Designing a minibinder against a Parabasalia nitroreductase family protein

The site on this target poses a problem of mixed chemistry. Aromatic and aliphatic side chains lie among charged and hydrogen-bonding groups, so a binder has to cover oily surface while still giving the polar groups suitable partners. Here a 94-residue minibinder is mutated against a nitroreductase family protein from Parabasalia. All structures and binding outcomes below are computational predictions, not measurements, so experiments might show something different.

Target sequence: MDVLLKRRSVRMFDPNFNIPREDLEKIMTAAQNYPCSYGRQEVDFVVCTNKELLQNLSDQLHHNIPEFEHYLDNRIAELHVKQTIWCDATCVVFLVSNKTKNFHADSKEMNMGEAGMSVIAAAEALGYNTLPVLMPANPAASEFTAKALNIPKEDLGLSIALGKALPEWKDHLQEKEIKSNVKYIE

Starting binder: GAFNLKDDDDELFFFAAFNRFQEKVLKKFPEAKKKGLTVEELADDMKDDFEDPEEKVEYKAFAKAAKKFPGVINKKDLHKALAGAFDAVADAAQ

Predicted structure:
């Protein structure tokens, strides 16, 4: 219960913290069990711990995508991160369409959300922090991301940054407003 | 209500909405370039294409930014107009 009640997205990760490979394997084993339409498991996962690749891709997206450049410049000024897309995280899980199992035309976003939340829940349950990031799949960004990962750009979806929050991240948190409603029909 | 891009979920929602809006605009680019439209003329052609309230907010910001690019449309100017829309909506949210 605490995972769902207490987690907050982290935008200041420790750049020197590496999740142990055995824990990444536990996380991904759990995440592969995500709910999926017809049990097809239409989302695959690319786990990247290559810090140089992540830094280079982040710099490409930051400086070659006019839509994001000003926003990410402000992120540096406020948070002092060097890797701006994933906020210095040392691991990123990219969600990728599995073409051999096919998405239905309008199911891609739903399946990506379900798979993404499964990665988040598994990582948070082991005491790691997470940030879901959609920028790498943005229409202006996806070609850069696809080249870096060697996959077709139409297969890209949500990415999840994994790591450990720096202690000072708590000073940037604001109160979360719950805007959804619950109705019971008995 | 207004969202805060530093909040957990407002940023993801904002990017998802913007990505959908941007995709619709970018899909029109090849035909708009073939017709020799300006960015503003493309924006005018799309004024009724957005029923979603979030997309209408993005559209209004885009249409305003599009006025700054009077030449025949190219990808660089289109992305700059979209950047202007992104910044305007993001700034209004803070």
């Amino acid at each position: 219960m605490d995972v769902l009640l207490k987690r907050r997205s982290v935008r200041m990760f420790d750049p020197n913290f590496n999740i142990p490979r055995e824990d990444l394997e536990k996380i991904m084993t759990a995440a592969q069990n995500y709910p999926c339409s017809y049990g097809r498991q239409e989302v695959d996962f690319v786990v990247c711990t290559n810090k140089e690749l992540l830094q280079n891709l982040s710099d490409q997206l930051h400086h070659n995508i006019p839509e994001f450049e000003h926003y990410l410049d402000n992120r540096i000024a406020e948070l002092h991160v060097k890797q701006t897309i994933w906020c210095d995280a040392t691991c990123v899980v990219f969600l990728v369409s599995n073409k051999t199992k096919n998405f239905h035309a309008d199911s891609k976003e739903m399946n990506m959300g379900e798979a993404g939340m499964s990665v988040i829940a598994a990582a948070e349950a082991l005491g790691y922090n997470t940030l879901p990031v959609l920028m790498p799949a943005n229409p202006a960004a996806s070609e850069f991301t696809a080249k870096a990962l060697n996959i077709p750009k139409e297969d890209l979806g949500l990415s999840i940054a994994l790591g450990k929050a720096l202690p000072e991240w708590k000073d940037h948190l604001q109160e979360k407003e719950i805007k959804s409603n619950v109705k019971y029909i008995e | 209500g207004a969202f805060n891009l530093k909040d957990d979920d407002d940023e993801l929602f904002f990017f998802a909405a913007f990505n959908r809006f941007q995709e619709k605009v970018l899909k029109k680019f090849p035909e708009a370039k073939k017709k020799g439209l300006t960015v503003e003329e493309l924006a005018d052609d799309m004024k009724d294409d957005f029923e979603d309230p979030e997309e209408k907010v993005e559209y209004k910001a885009f249409a305003k930014a599009a006025k700054k690019f009077p030449g025949v449309i190219n990808k660089k100017d289109l992305h700059k107009a979209l950047a202007g829309a992104f910044d305007a909506v993001a700034d209004a949210a803070q």

The binder meets the target mainly through helices 1 and 4 and the loop leading into helix 1. Each round mutates the parent sequence, meaning the best design so far, and is judged against it.

Round 1. What happens when binder Phe86, in helix 4, is mutated to Met?

Result: The mutant is expected to be a stronger binder. Phe86 lies against the target's Phe68 and Tyr71. Met86 keeps only Tyr71, but binder Ala90 now reaches that ring too. A flexible, unbranched side chain may let the helix settle more closely against the tyrosine. Met86 is carried forward.

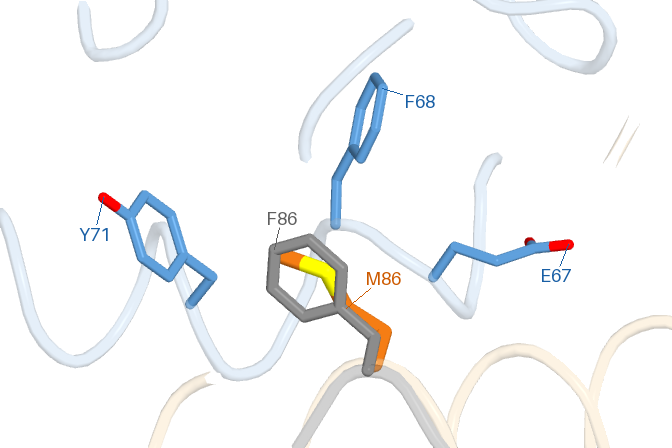
Phe86 to Met near target Glu67, Phe68 and Tyr71, with the old side chain gray, the new one orange and target residues blue. In every panel, a dashed line is a polar contact in that particular model; the text follows the consensus of the predictions, so the two can differ.

Round 2. How does the design respond to Ala83 to Glu, also in helix 4?

Result: The calculation strongly disfavors it. Ala83 rests on target Pro66, whereas Glu83 lies against Glu67 and His70 and hydrogen bonds to the histidine. Binder Phe3 gains contact with target Tyr71, but binder Asp87 loses His70 and Ala90 loses Tyr71. A longer, acidic side chain beside the target's Glu67 probably unseats the helix. Ala83 stays.

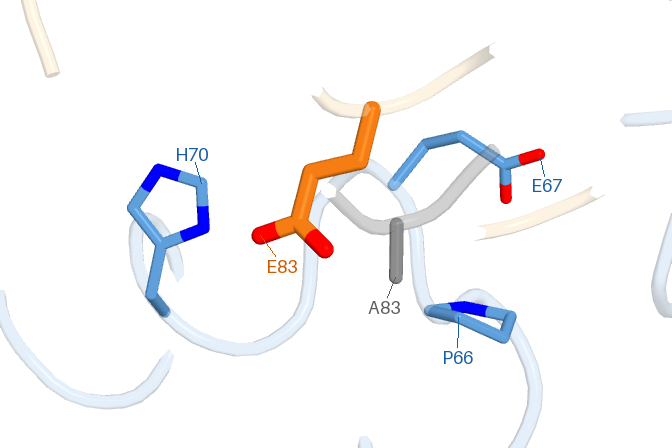
Ala83 to Glu, with target Pro66, Glu67 and His70.

Round 3. What does Asp8 to Pro do near the start of binder helix 1?

Result: It outperforms the parent sequence in silico. Asp8 forms a salt bridge with target Arg8 and a hydrogen bond to the backbone of Ser9. Pro8 gives these up and nestles against the target's Ser9, Arg11 and Trp169. Nearby, new hydrogen bonds join the backbone of binder Leu5 to target Arg11, and binder Asp9 to target Ser9. Proline often suits the first turn of a helix, and its ring may both stiffen this segment and pack well against tryptophan. Pro8 is kept.

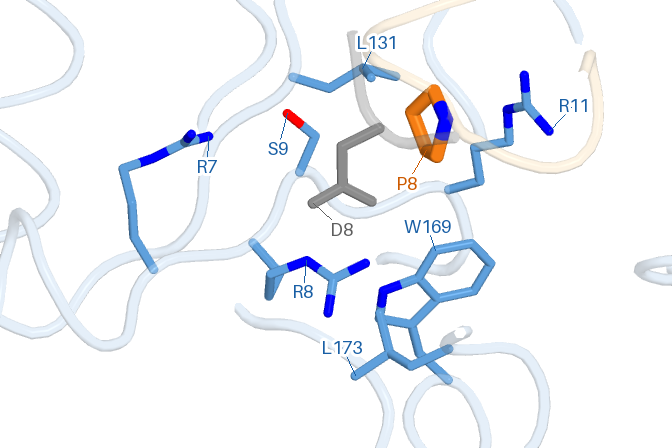
Asp8 to Pro, with target residues including Arg8, Ser9, Arg11 and Trp169.

Round 4. What is the effect of Lys34 to Ala, farther along binder helix 1?

Result: The two designs are about level by the score. Neither side chain makes lasting contact with the target, so the lost charge probably has little bearing on the interface. The parent sequence stands.

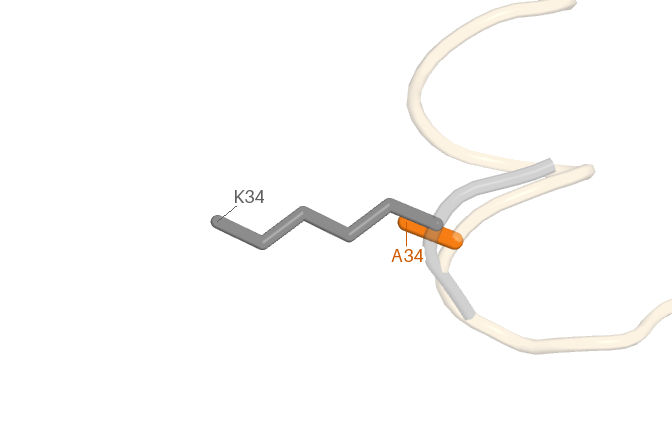
Lys34 to Ala, with no target residue close enough to draw.

Round 5. What follows from Phe69 to Tyr in a binder loop?

Result: Predicted binding is essentially unchanged. Neither ring engages the target steadily. Binder Ala83 picks up contact with target Glu67, and binder Asp91 a hydrogen bond to His70, but these bring no clear advantage. Phe69 remains.

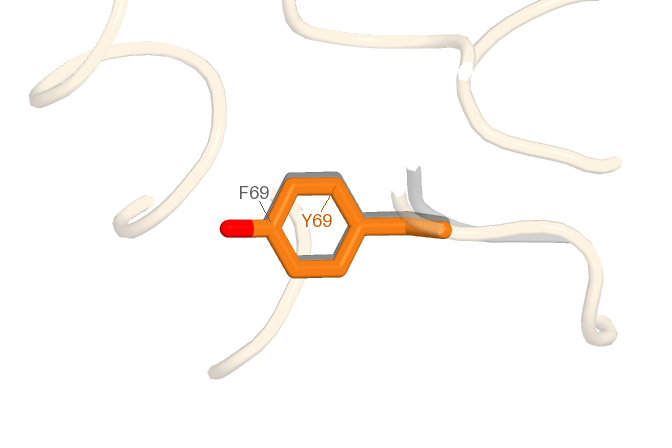
Phe69 to Tyr, with no target residue within drawing range.

Round 6. How does Asn19 to Leu fare in binder helix 1?

Result: This is expected to be a much weaker binder. Asn19 hydrogen bonds to target Asn138 and sits against both it and Pro139. Leu19 touches Leu134 and Pro139 but cannot make that bond. Among other shifts, binder Gln22 loses target Pro139 and binder Lys6 loses its salt bridge to Glu78, although binder Asp7 gains one to Arg8. The added oily contact seems a poor substitute for the amide pairing, and Asn19 is retained.

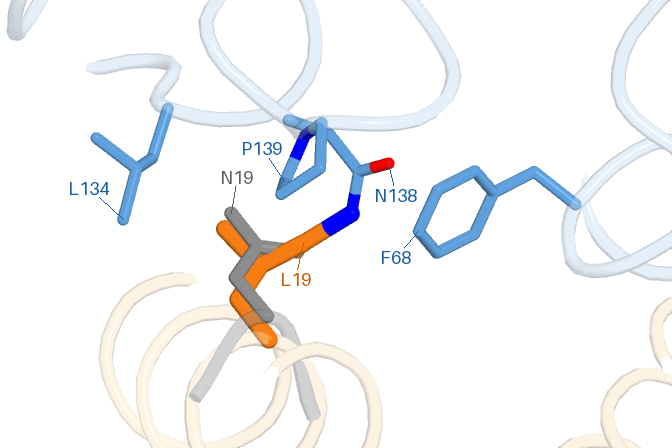
Asn19 to Leu, with target Phe68, Leu134, Asn138 and Pro139.

Round 7. What comes of combining Glu11 to Ala and Arg20 to Asp in helix 1 with Met86 to Leu and Asp87 to Asn in helix 4?

Result: The combination is inferior by the score. Binder Glu11 forms salt bridges with target Arg11 and Arg75 and a hydrogen bond with Tyr71, while Ala11 only grazes Arg11 and Tyr71. Binder Asp20 puts a negative charge near target Glu109. Leu86 contacts the target's Glu67 instead of Tyr71, and Asn87 keeps His70. A new salt bridge from binder Asp10 to target Lys179 is not enough to compensate. Losing the Glu11 network is a plausible cause, but the mutations cannot be judged separately, and none is kept.

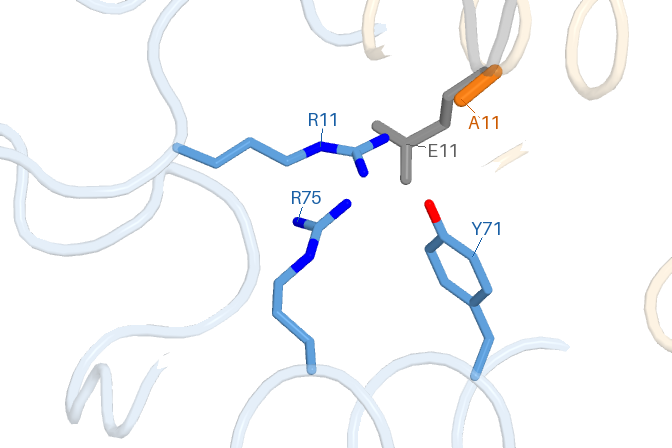
Glu11 to Ala, with target Arg11, Tyr71 and Arg75.

Round 8. What if the binder takes Ala16 to Leu, Asn19 to Phe, Arg20 to Ile and Leu82 to Lys together?

Result: The variant underperforms badly in silico, and the model cannot place it reliably on the target. In the parent sequence, Ala16 and Arg20 just brush the target's Leu134 and Glu109, respectively, while Asn19 bonds to Asn138 and Leu82 leans on Glu67. Phe19 removes the same amide as round 6, which may contribute, though any of these mutations could be responsible. All are dropped.

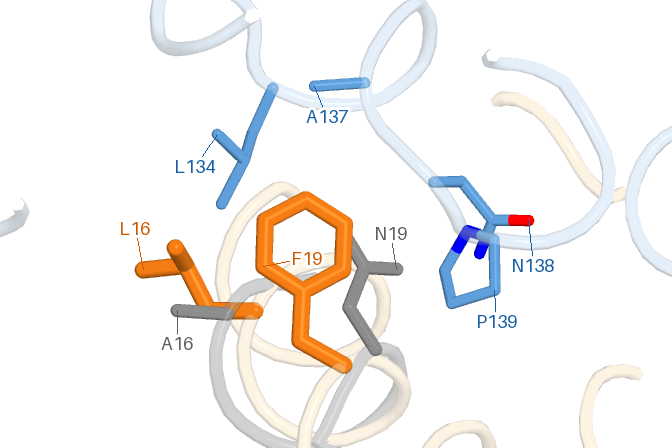
Asn19 to Phe and Ala16 to Leu, laid onto the parent's pose near target Leu134, Ala137, Asn138 and Pro139.

Round 9. What difference does Phe15 to Tyr make in binder helix 1?

Result: It is heavily disfavored by the calculation. Both rings sit against the target's Phe68, Tyr71 and Met135, and the only contact lost is the salt bridge from binder Lys6 to target Glu78. The contacts hardly explain so large a drop. One possibility is that the hydroxyl is costly to bury in this oily patch without a partner. Phe15 stays.

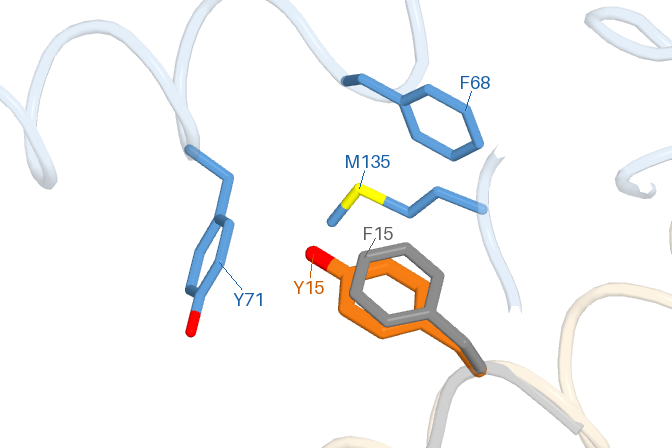
Phe15 to Tyr, with target Phe68, Tyr71 and Met135.

Round 10. How do the binder mutations Asn4 to Leu, Arg20 to Leu, Glu23 to Ala and Ala83 to Asp behave as a set?

Result: The set is far inferior by the score and yields no trustworthy bound arrangement. Leu4 cannot make the side-chain hydrogen bonds available to Asn4, the loop residue that bonds to target Gln174. Arg20 and Glu23 have only slight contact with the target's Glu109 and Pro139 to lose. Asp83 again puts an acid where alanine meets target Pro66, echoing round 2, but its share of the loss is unknown. The parent sequence is unchanged.

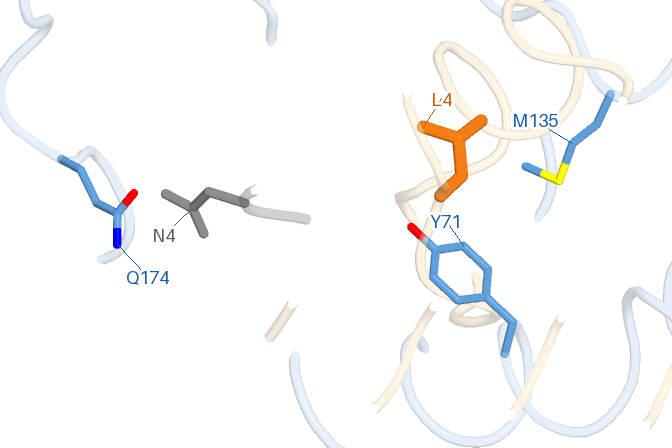
Asn4 to Leu, overlaid on the parent's pose with target Tyr71, Met135 and Gln174.

Round 11. What does Leu82 to His do by itself in binder helix 4?

Result: The mutant is predicted to be a far weaker binder, with no dependable placement on the target. Leu82 packs against target Glu67, whose side chain has a nonpolar stem as well as a charged tip. A flat, polar imidazole may fit this space poorly or disturb the binder's own packing, though neither idea can be checked without a reliable structure. Leu82 remains.

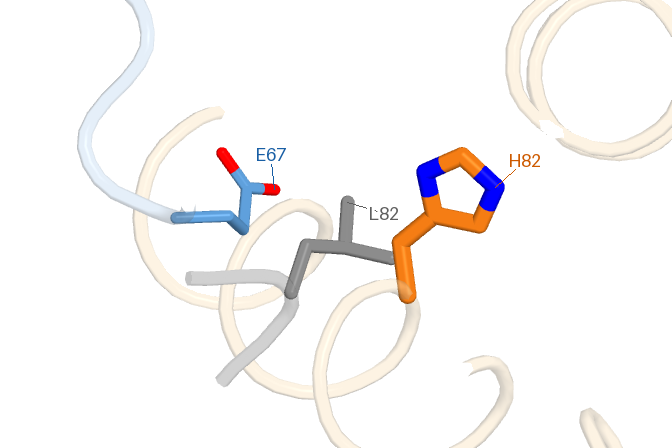
Leu82 to His, with target Glu67.

Round 12. What happens with Asn19 to Glu in binder helix 1?

Result: It underperforms by a wide margin in silico. Like Leu19, Glu19 touches target Leu134 and Pro139 and lacks the hydrogen bond to Asn138. The binder's Asp7 and Asp9 gain salt bridges to target Arg8 and Arg7, but its Lys6 loses Glu78 and its Ala83 loses Pro66. Since an oily and an acidic replacement both fare poorly, the short, neutral amide appears to be what matters. Asn19 is retained.

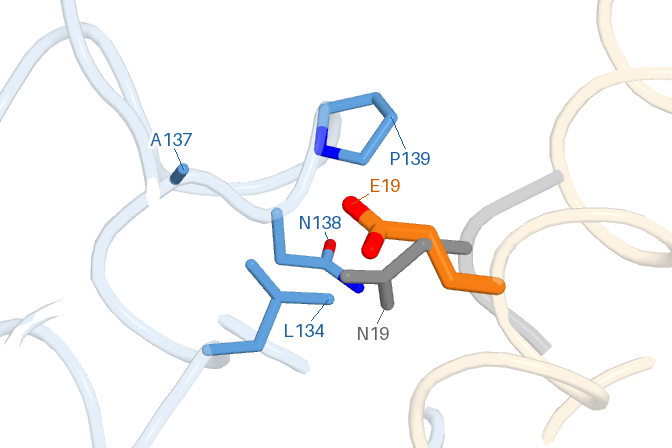
Asn19 to Glu, with target Leu134, Ala137, Asn138 and Pro139.

Round 13. What is the joint effect of binder Phe13 to His and Ala17 to Val in helix 1, Leu37 to Lys in a loop, and Lys75 to Asp in helix 4?

Result: The calculation favors this variant. None of these positions holds steady contact with the target before or after, although binder Asp91 gains a hydrogen bond to target His70. That bond also appears in round 5 without benefit, so the contacts do not account for the gain. An effect on the binder's own fold or surface charge is possible, and no single mutation can be credited. All four enter the parent sequence.

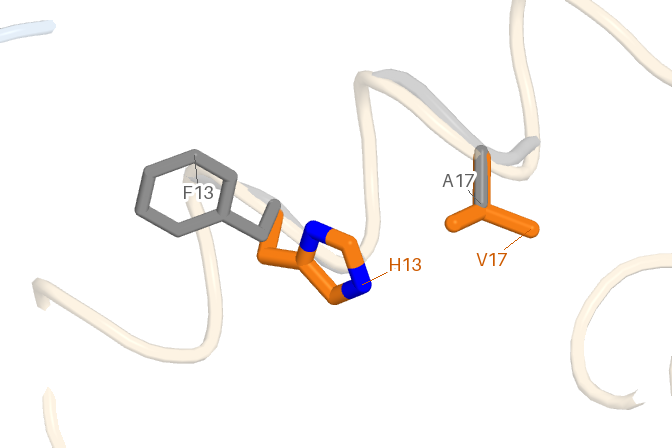
Phe13 to His and Ala17 to Val, with no target residue near enough to show.

Round 14. How does binder helix 1 respond to Glu11 to Val, Phe15 to Tyr, Phe18 to Thr and Arg20 to Val together?

Result: A much weaker binder is expected, and its position on the target is uncertain. The valines cannot reproduce the salt bridges of Glu11 to target Arg11 and Arg75, or the one Arg20 now makes to Glu109. Thr18 offers less surface than the Phe18 that covers target Glu67, and Tyr15 is already costly alone in round 9. Several losses may add up here. Nothing is carried forward.

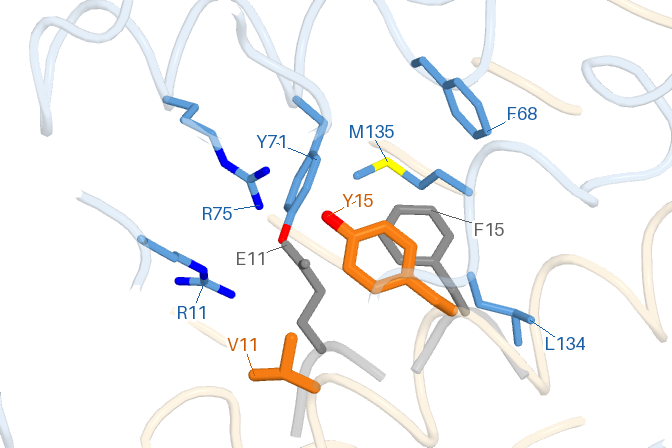
Phe15 to Tyr and Glu11 to Val, placed on the parent's pose with target residues including Arg11, Phe68, Tyr71, Arg75 and Met135.

Round 15. What changes with Leu12 to Met in binder helix 1?

Result: The mutant roughly ties with the parent sequence in silico. Leu12 rests on target Pro132, and Met12 reaches Leu158 as well. This nonpolar strand surface seems to accept either side chain, with no evident reward for the longer reach. Leu12 stays.

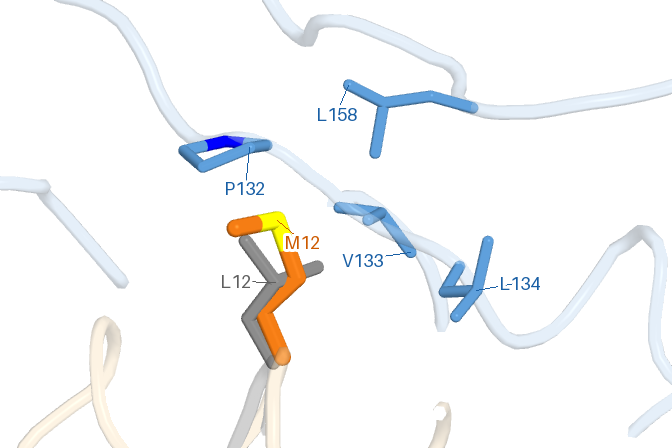
Leu12 to Met, with target Pro132, Val133, Leu134 and Leu158.

Round 16. What comes of binder Glu11 to Met and Glu23 to Tyr in helix 1, along with His79 to Phe and Leu82 to Ile in helix 4?

Result: The calculation strongly disfavors the group and finds no convincing way to seat it. Met11 lacks the charge that pairs with the target's arginines, and Phe79 cannot supply the hydrogen bond from His79 to target Glu67. Tyr23 adds bulk where Glu23 meets target Pro139, and Ile82 changes the shape facing Glu67. The loss of polar partners may be to blame, but no mutation is isolated and none is adopted.

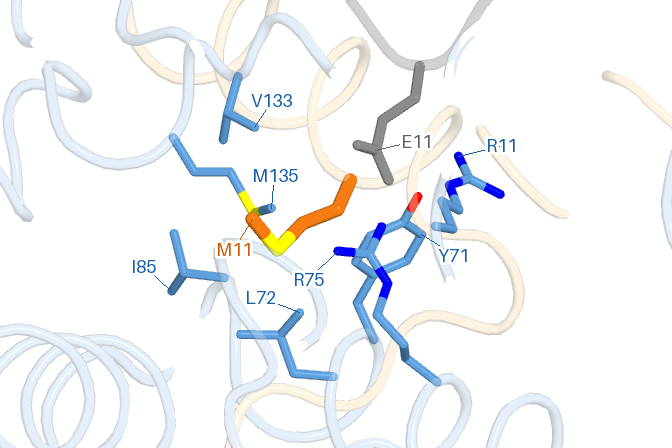
Glu11 to Met, superimposed on the parent's pose with target residues including Arg11, Tyr71, Arg75 and Met135.

The best design overall comes from round 13. It carries Asp8 to Pro, Phe13 to His, Ala17 to Val, Leu37 to Lys, Lys75 to Asp and Phe86 to Met. It is far superior to the starting binder by the score, and its interface is predicted with confidence.

Final binder: GAFNLKDPDDELHFFAVFNRFQEKVLKKFPEAKKKGKTVEELADDMKDDFEDPEEKVEYKAFAKAAKKFPGVINDKDLHKALAGAMDAVADAAQ

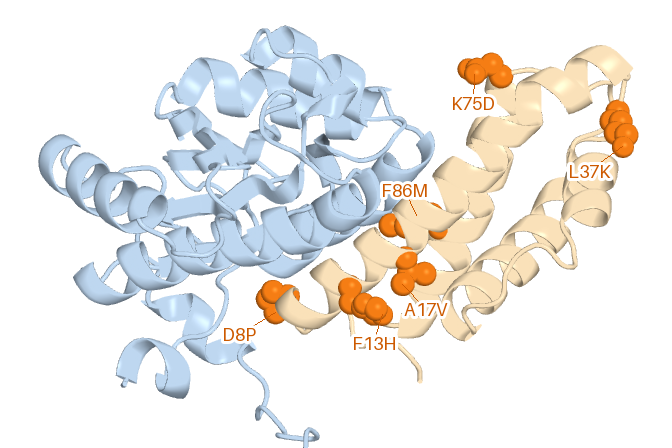
The whole final complex, with the target pale blue, the binder pale orange and side chains that differ from the start as orange spheres.

The predictions favor a binder that covers the target's Phe68, Tyr71 and Met135 with a plain aromatic ring at position 15, and meets Tyr71 with flexible methionine at 86. They favor proline at binder position 8 against target Trp169, and accept leucine or methionine at 12 against Pro132. Along the target's Pro66 and Glu67, they prefer small alanine at binder position 83 and leucine at 82.

Among the binder's polar positions, the clearest computed preference is for asparagine at 19, paired with target Asn138. The best design also keeps Glu11 facing target Arg11, Tyr71 and Arg75, Arg20 facing Glu109, His79 facing Glu67 and Asn4 facing Gln174, although these are only ever mutated in groups. The predictions argue against a hydroxyl on the ring at 15, leucine or glutamate at 19, histidine at 82 and an acid at 83. Throughout, they favor side chains whose size and polarity match their own patch of the target, since extra contacts alone often bring no computed gain.